Substitutions in a nanobody against the flagellar chaperone FliS

The target is the flagellar secretion chaperone FliS from Rhodobacterales: MTISLARSRYRQAEAVGHPRIDDPHEVISVTLRELHRSLDVMVAARAKDRLPPEEHSSRALTAIYILQSSLDMERGADIAELLMQLYEFARQQVLASIRKDESALLVEARDSIADILEAWRGIGPQVKGQGK

The starting nanobody, numbered sequentially along its chain: QVQLVESGGGLVQAGGSLRLSCAASGYTSGIFAIGWFRQAPGKEREGVAAMFKPLDSTLYADSVKGRFTISRDKGKNTVYLQMDSLKPEDTATYYCAAGTLVDHYLDYDQWGQGTQVTVSS

This is the structural model for those sequences.
Amino acid sequence: MTISLARSRYRQAEAVGHPRIDDPHEVISVTLRELHRSLDVMVAARAKDRLPPEEHSSRALTAIYILQSSLDMERGADIAELLMQLYEFARQQVLASIRKDESALLVEARDSIADILEAWRGIGPQVKGQGK
Amino acid sequence: QVQLVESGGGLVQAGGSLRLSCAASGYTSGIFAIGWFRQAPGKEREGVAAMFKPLDSTLYADSVKGRFTISRDKGKNTVYLQMDSLKPEDTATYYCAAGTLVDHYLDYDQWGQGTQVTVSS
């Protein structure tokens, strides 16, 4: 599974004395970027009345699985449930696109992931630098 | 830094309605959520409702679902809490707060001054 591969790469980097790569925040950031890119390809393809290459739909589903599997529903409380629902929304739109459903809300899915990614990138470092 | 100013509180009879406003000014980049919280005397502060940037998604505390509605005005950076069918147990100081997303949690580190809502029987 893709989650095991990501954890293995993190441990490999840690073992050589580099900064830890198994930072959960960085794993989520990379996965969100990959999902956004795959969704963007799917949006662009539909705008041209074409199907995206199957690899982008598969990458999107894999990224969503990683994101949903990474949520701590017990400690995350209401925000984890919200994120789960947003990721599930995106999953349903990707599946609809694979089924050639013209009503798939791919733009809405892409834009919701972009909003999460922007918040994930723009606030994390600033919050750490503010001292609590 | 974002600055948040609540308004719209007051005294209202049970069954009545109030509309709270949260005006945001200053730097708003990176804000993922605007939430409404309340604190009654002798109780801990609790979440009431929140609006999130993705899809304008909303969450409500079970105690207010169906009675309270959160909305926003894109042009004025203002978030509203429409409170209908008010009950005496809704009496509290209401605060708005701006949240940033940290891993799986919202970190609400910017708060307004609060506005008092009193619901008489």

Every structure and binding outcome here is a computed prediction, with no laboratory measurement behind it.

1. Q: What are valine in place of the binder's Pro54 and serine in place of its Asp107 likely to do to binding? A: Likely diminish it greatly, so the starting design stays. Pro54, in CDR2, rests against the target's Leu86, Ser112 and Asp115, while Asp107, in CDR3, has no lasting contact. The mutant cannot be placed on the target with confidence. Losing proline's rigid ring may unsettle the loop, but the two effects cannot be separated.

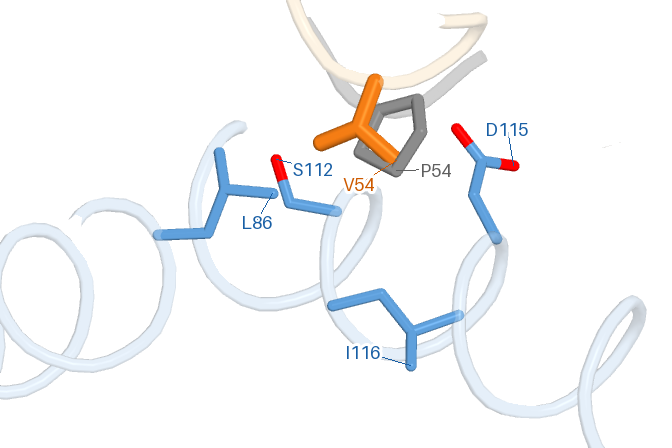
Valine in place of binder Pro54 near target Leu86, Ser112 and Asp115, with the old side chain gray, the new one orange and the target's residues blue. In every panel, a dashed line is a polar contact in that particular model; the text follows the consensus of the predictions, so the two can differ.

2. Q: With asparagine in place of the binder's Thr100, does it become less sticky toward the target? A: No, it is predicted to become stickier, and this is now the best design so far. Thr100, in CDR3, lies against the target's Ile123. Asparagine keeps no steady contact, and the binder shifts position. The new seating may be what helps, since a lost contact hardly explains a gain.

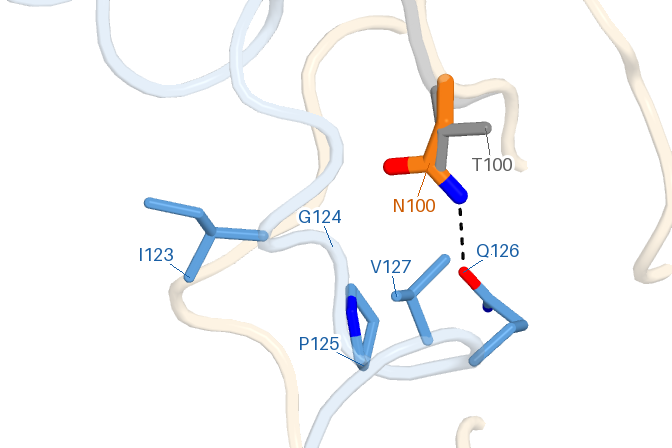
Asparagine in place of binder Thr100, with the target's Ile123 through Val127.

3. Q: Does the mutant with glycine in place of the binder's Ser29 hold the target more tightly? A: Seemingly not; its predicted grip stays similar, and serine is kept. Neither residue at this CDR1 position touches the target consistently, which fits the lack of effect. Elsewhere, the binder's His104 loses its contact with the target's Leu71, at no evident cost.

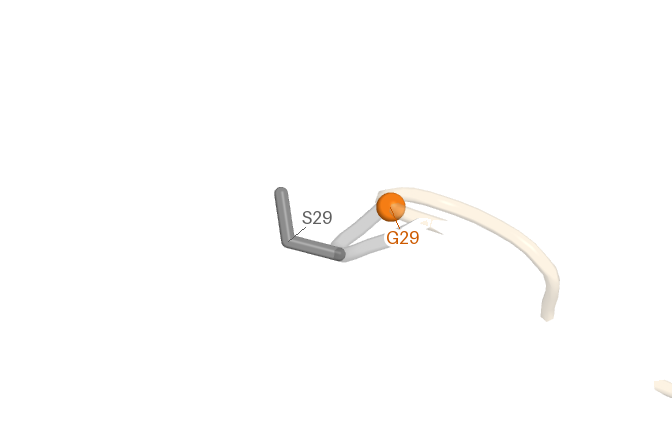
Glycine in place of binder Ser29, with no target residue close enough to draw.

4. Q: Should I prioritize a binder with tyrosine in place of Lys53 and methionine in place of Gln110? A: No, set it aside; predicted binding falls sharply. The binder's Lys53, in CDR2, lies along the target's Asp115 and forms a salt bridge with its Glu118, whereas Gln110, in CDR3, has no stable contact. No reliable pose emerges for the mutant. Removing a positive charge from this acidic patch is a plausible cause, though methionine may contribute.

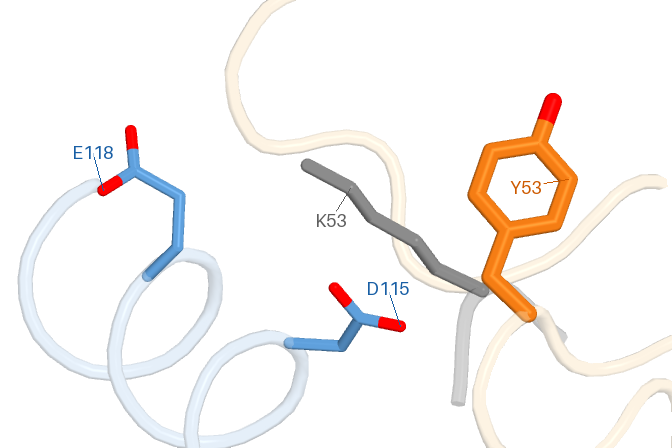
Tyrosine in place of binder Lys53, beside target Asp115 and Glu118.

5. Q: With glycine in place of its Leu55 and leucine in place of its Ser57, would the binder hold on more firmly? A: No, much less firmly in the model, and both are dropped. Leu55, in CDR2, nestles among the target's Leu86, Phe89, Glu108 and Ser112, while Ser57 only grazes target Leu82 and Leu86. The mutant's placement is uncertain. Glycine would leave that partly greasy hollow empty, though the added bulk at binder position 57 could also interfere.

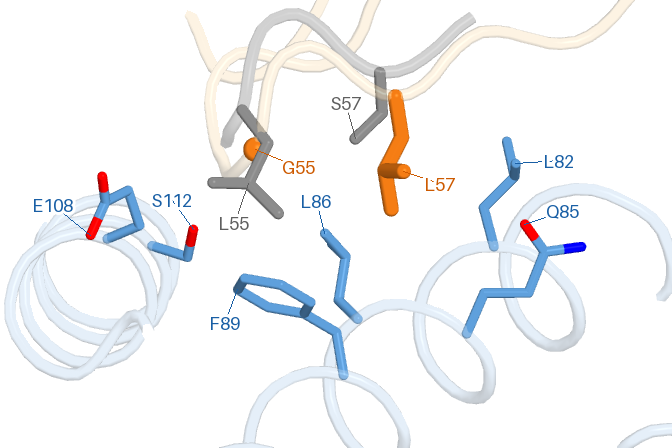
Glycine and leucine in place of binder Leu55 and Ser57, near target Leu82, Leu86, Phe89, Glu108 and Ser112.

6. Q: What is tyrosine in place of the binder's His104 likely to do to binding? A: Likely enhance it greatly, and it joins Asn100 in the best design so far. Histidine at this CDR3 position touches the target's Leu71 and Trp120. Tyrosine keeps both, reaches target Leu83 and forms a hydrogen bond with target Ser70. Its larger ring probably fills this hydrophobic pocket better, while its hydroxyl offers a partner for the serine.

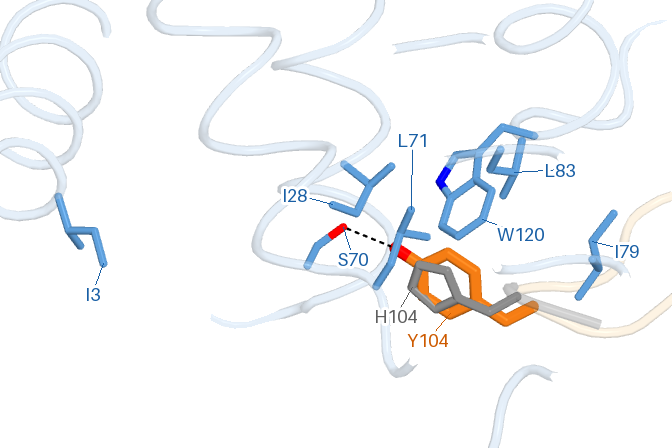
Tyrosine in place of binder His104, among target Ser70, Leu71, Leu83 and Trp120.

7. Q: Does threonine in place of the binder's Phe32 make it less sticky? A: Yes, far less sticky by prediction, so phenylalanine stays. This CDR1 ring sits against the target's Leu82 and Ala119, whereas threonine only brushes Ala119. The binder moves: its Phe52 and Leu59 pick up contacts, but its Leu55 leaves target Leu86 and Glu108, and its Leu101 leaves target Ala119. The large ring seems to brace the seating of the other loops.

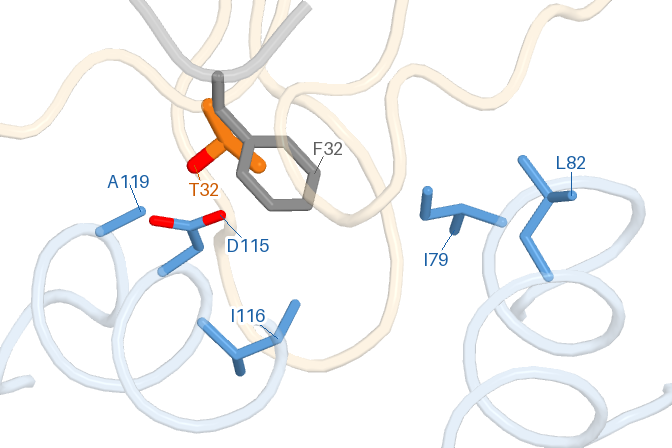
Threonine in place of binder Phe32, near target Ile79, Leu82, Ile116 and Ala119.

8. Q: Does a binder with phenylalanine in place of Leu55 and leucine in place of Tyr104 grip more tightly? A: Seemingly not; its predicted grip loosens drastically, and neither substitution is kept. The model finds no convincing arrangement for the pair of proteins. Phenylalanine may crowd the hollow by the target's Leu86 and Phe89, and leucine cannot supply tyrosine's hydrogen bond to target Ser70. Either or both could be responsible.

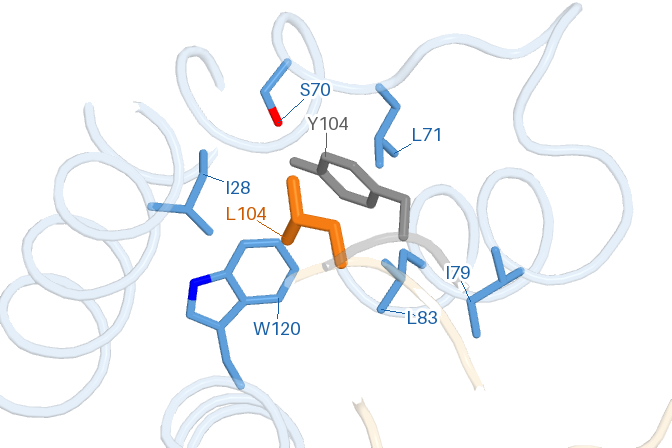
Leucine in place of binder Tyr104, laid onto the earlier design's pose near target Ser70, Leu71, Leu83 and Trp120.

9. Q: Should I prioritize aspartate in place of the binder's Leu101? A: No, pass it over; computed binding drops steeply. Leu101, in CDR3, presses against the target's Ile79, Ala119 and Trp120. Aspartate ends up by target Gly122 and Ile123 as the pose changes. The binder's Val102 and Leu59 gain contacts, but its Tyr104 loses target Ser70, Leu71 and Leu83. Burying a charge on this nonpolar surface is probably too costly, and the rearrangement appears to pull the tyrosine out of position.

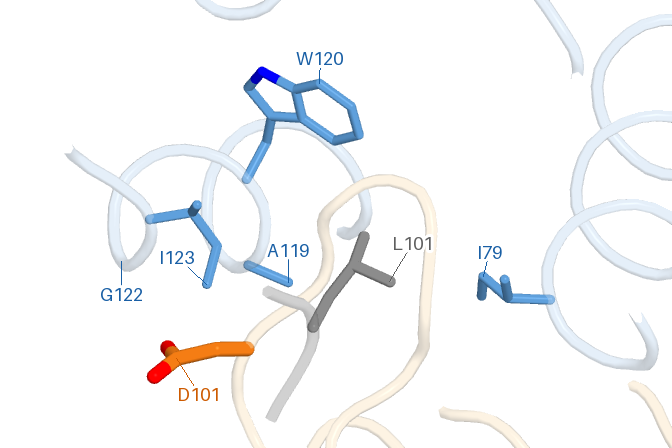
Aspartate in place of binder Leu101, with target Ile79, Ala119, Trp120, Gly122 and Ile123.

10. Q: Had the binder carried glutamate in place of Asp103, would it hold the target more firmly? A: No, far less firmly according to the prediction, so aspartate remains. This CDR3 residue just skims the target's His25 and Trp120. Glutamate settles against Trp120, the pose shifts, and the binder's Val102 gains target Ile123 and Val127. These added contacts do not explain the decline, although the longer acid may be nudging the loop out of a better position.

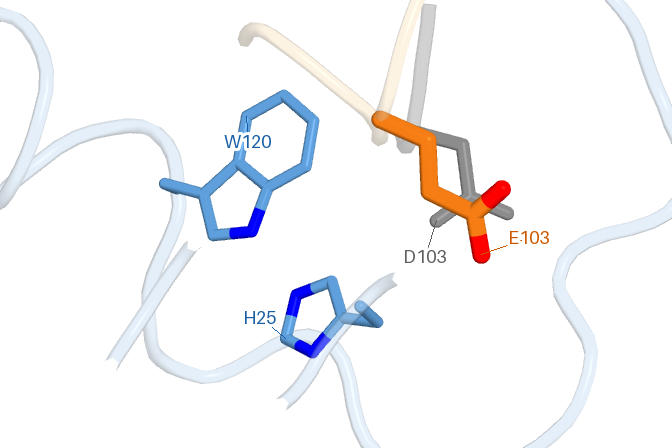
Glutamate in place of binder Asp103, beside target His25 and Trp120.

11. Q: What are tryptophan in place of the binder's Phe52 and histidine in place of its Lys53 likely to do to binding? A: Likely weaken it severely, and the best design so far is unchanged. Phe52, in CDR2, leans on the target's Leu82, and Lys53 pairs with its Glu118. The mutant has no trustworthy pose. Tryptophan may be too bulky, and histidine, short and mostly uncharged, is a poor stand-in for lysine in a salt bridge. Neither is tested alone.

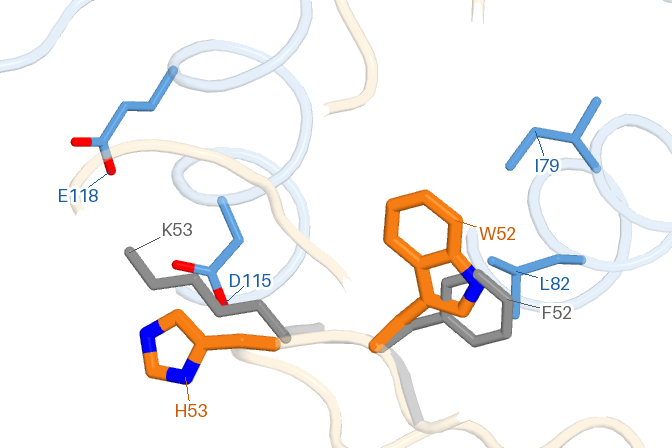
Tryptophan and histidine in place of binder Phe52 and Lys53, laid onto the earlier design's pose near target Ile79, Leu82, Asp115 and Glu118.

12. Q: With tryptophan in place of Phe52 and isoleucine in place of Leu101, does the binder become less sticky? A: Yes, it is expected to be much less sticky, and both are discarded. Again the binder cannot be positioned reliably. Tryptophan appears in both this mutant and the previous one, which makes it a suspect. Yet isoleucine branches closer to the backbone than leucine and may fit poorly against the target's Ile79, Ala119 and Trp120.

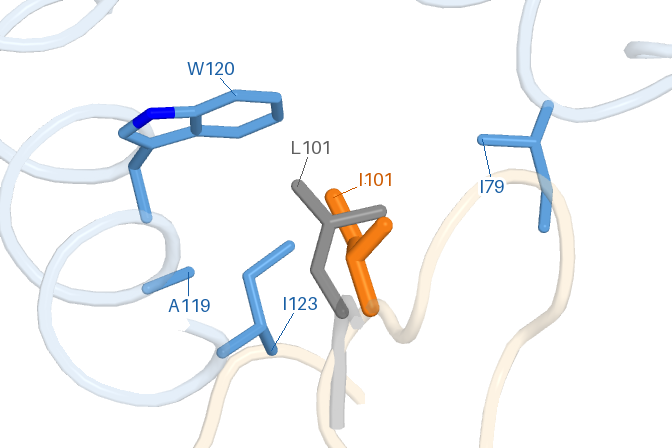
Isoleucine in place of binder Leu101, near target Ile79, Ala119 and Trp120.

13. Q: Does a binder with proline in place of Ser29 and glutamine in place of Leu55 hold on more tightly? A: Seemingly not; its modelled grip is far looser, so neither carries forward. Proline gives up serine's faint touch on the target's Glu118 and Pro125. Glutamine still meets target Leu86 and Phe89 and hydrogen-bonds to Ser112, but loses Glu108. The binder shifts, bringing its Phe52 onto target Ile79. A polar amide may suit the hollow poorly despite the new bond, or proline may distort CDR1.

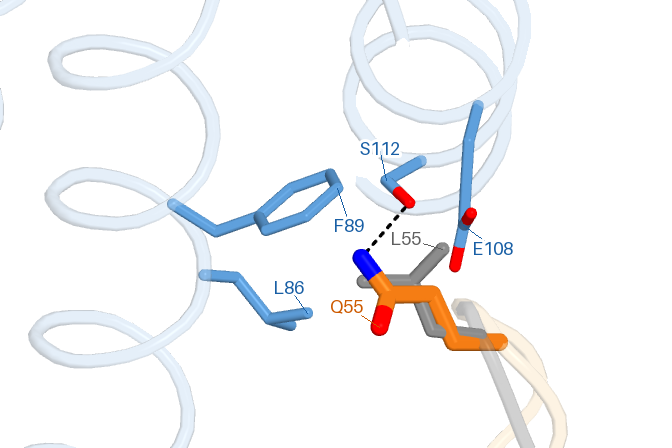
Glutamine in place of binder Leu55, among target Leu86, Phe89, Glu108 and Ser112.

14. Q: Is alanine in place of the binder's Tyr104 worth prioritizing? A: No; predicted binding falls a long way, and tyrosine stays. Alanine loses the hydrogen bond to the target's Ser70 and the packing against its Leu71 and Leu83, leaving only glancing contact with target Ile79 and Trp120. Together with the histidine comparison, this suggests the pocket rewards a large ring with a polar tip.

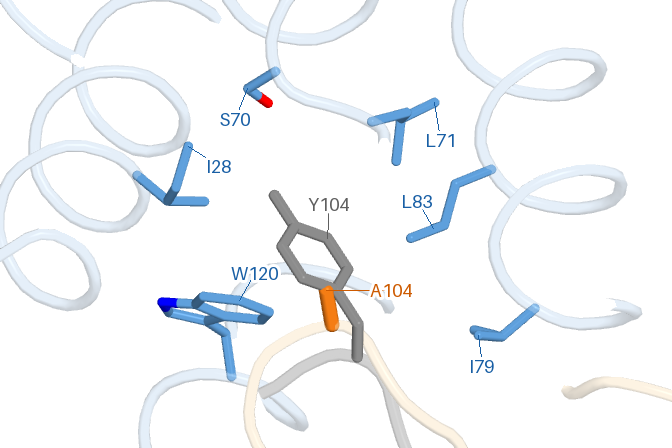
Alanine in place of binder Tyr104, with target Ser70, Leu71, Ile79, Leu83 and Trp120.

15. Q: With tyrosine in place of its Leu59 and valine in place of its Asp107, would the binder hold on more firmly? A: Yes, more firmly by prediction, and both enter the best design so far. Leu59, in CDR2, touches the target's Asp78, but tyrosine has no persistent contact, and neither residue at binder position 107 has one. The contacts leave the gain unexplained, and neither substitution can claim it alone. The result does suggest that Asp107 is dispensable, casting more suspicion on the loss of Pro54 in the first mutant.

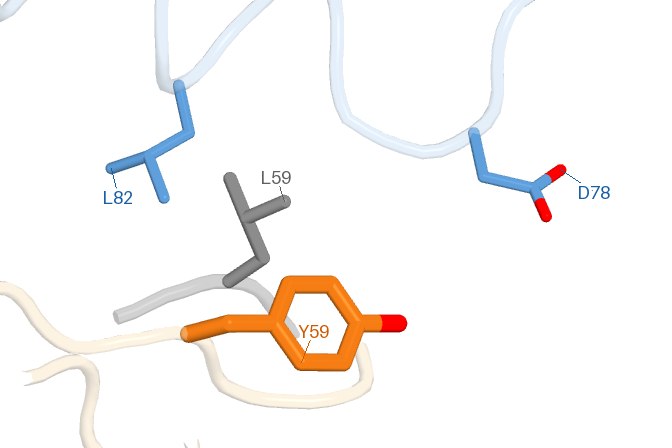
Tyrosine in place of binder Leu59, near target Asp78 and Leu82.

16. Q: What is phenylalanine in place of the binder's Leu55, on its own, likely to do to binding? A: Likely diminish it greatly, so leucine is retained. Phenylalanine touches the same target residues, Leu86, Phe89, Glu108 and Ser112, but the binder is displaced. Its Phe32, Leu101 and Tyr104 gain contacts, while its Pro54 loses target Ser112 and its Tyr104 loses target Leu83. The ring seems too large to fit without disturbing the rest of the interface.

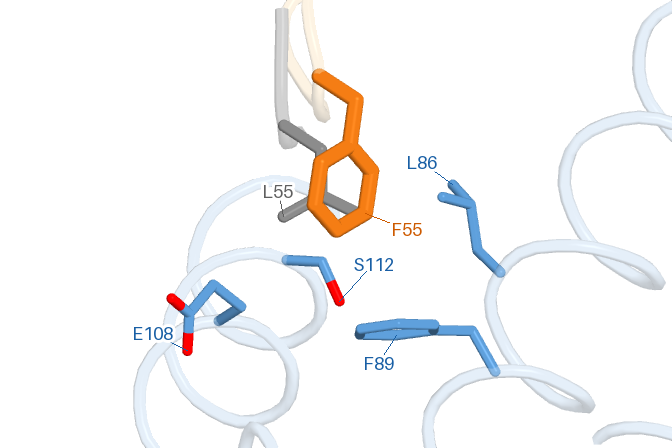
Phenylalanine in place of binder Leu55, among target Leu86, Phe89, Glu108 and Ser112.

The best design overall has tyrosine in place of Leu59, asparagine in place of Thr100, tyrosine in place of His104 and valine in place of Asp107. It is predicted to bind far better than the starting nanobody, with a confidently modelled interface.

Its sequence is: QVQLVESGGGLVQAGGSLRLSCAASGYTSGIFAIGWFRQAPGKEREGVAAMFKPLDSTYYADSVKGRFTISRDKGKNTVYLQMDSLKPEDTATYYCAAGNLVDYYLVYDQWGQGTQVTVSS

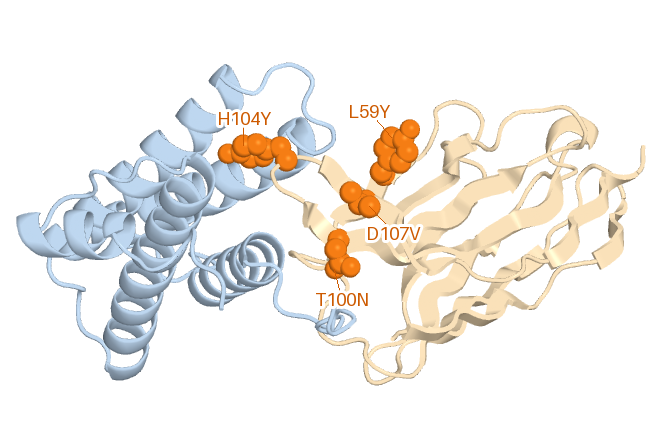
The final complex, with the target pale blue, the binder pale orange and the side chains that differ from the start shown as orange spheres.

So what does FliS want from a binder? The predictions favor closely fitted hydrophobic side chains with a few well-placed polar partners. In CDR3, that means tyrosine at binder position 104, against target Leu71, Leu83 and Trp120 and hydrogen-bonded to Ser70, and leucine at 101, over target Ile79 and Ala119. In CDR1, they favor a large nonpolar ring at 32, covering target Ile79, Leu82 and Ala119, while the binder's Tyr27, never varied, rests on target Gly124 and Pro125.

In CDR2, they favor leucine at binder position 55, in the hollow by target Leu86 and Phe89. The case for keeping the binder's Phe52 against target Ile79 and Leu82, its Pro54 beside target Ser112, and its positively charged Lys53 opposite target Glu118 rests only on paired substitutions. The binder's Asn100, Tyr59 and Val107 are worth retaining, though none steadily touches the target.

The predictions disfavor small side chains at binder positions 32 and 104, an acid at 101, a longer acid at 103 and a bulky ring at 55. New contacts alone are a poor guide, since several mutants gain some while shifting position and are predicted to bind far worse.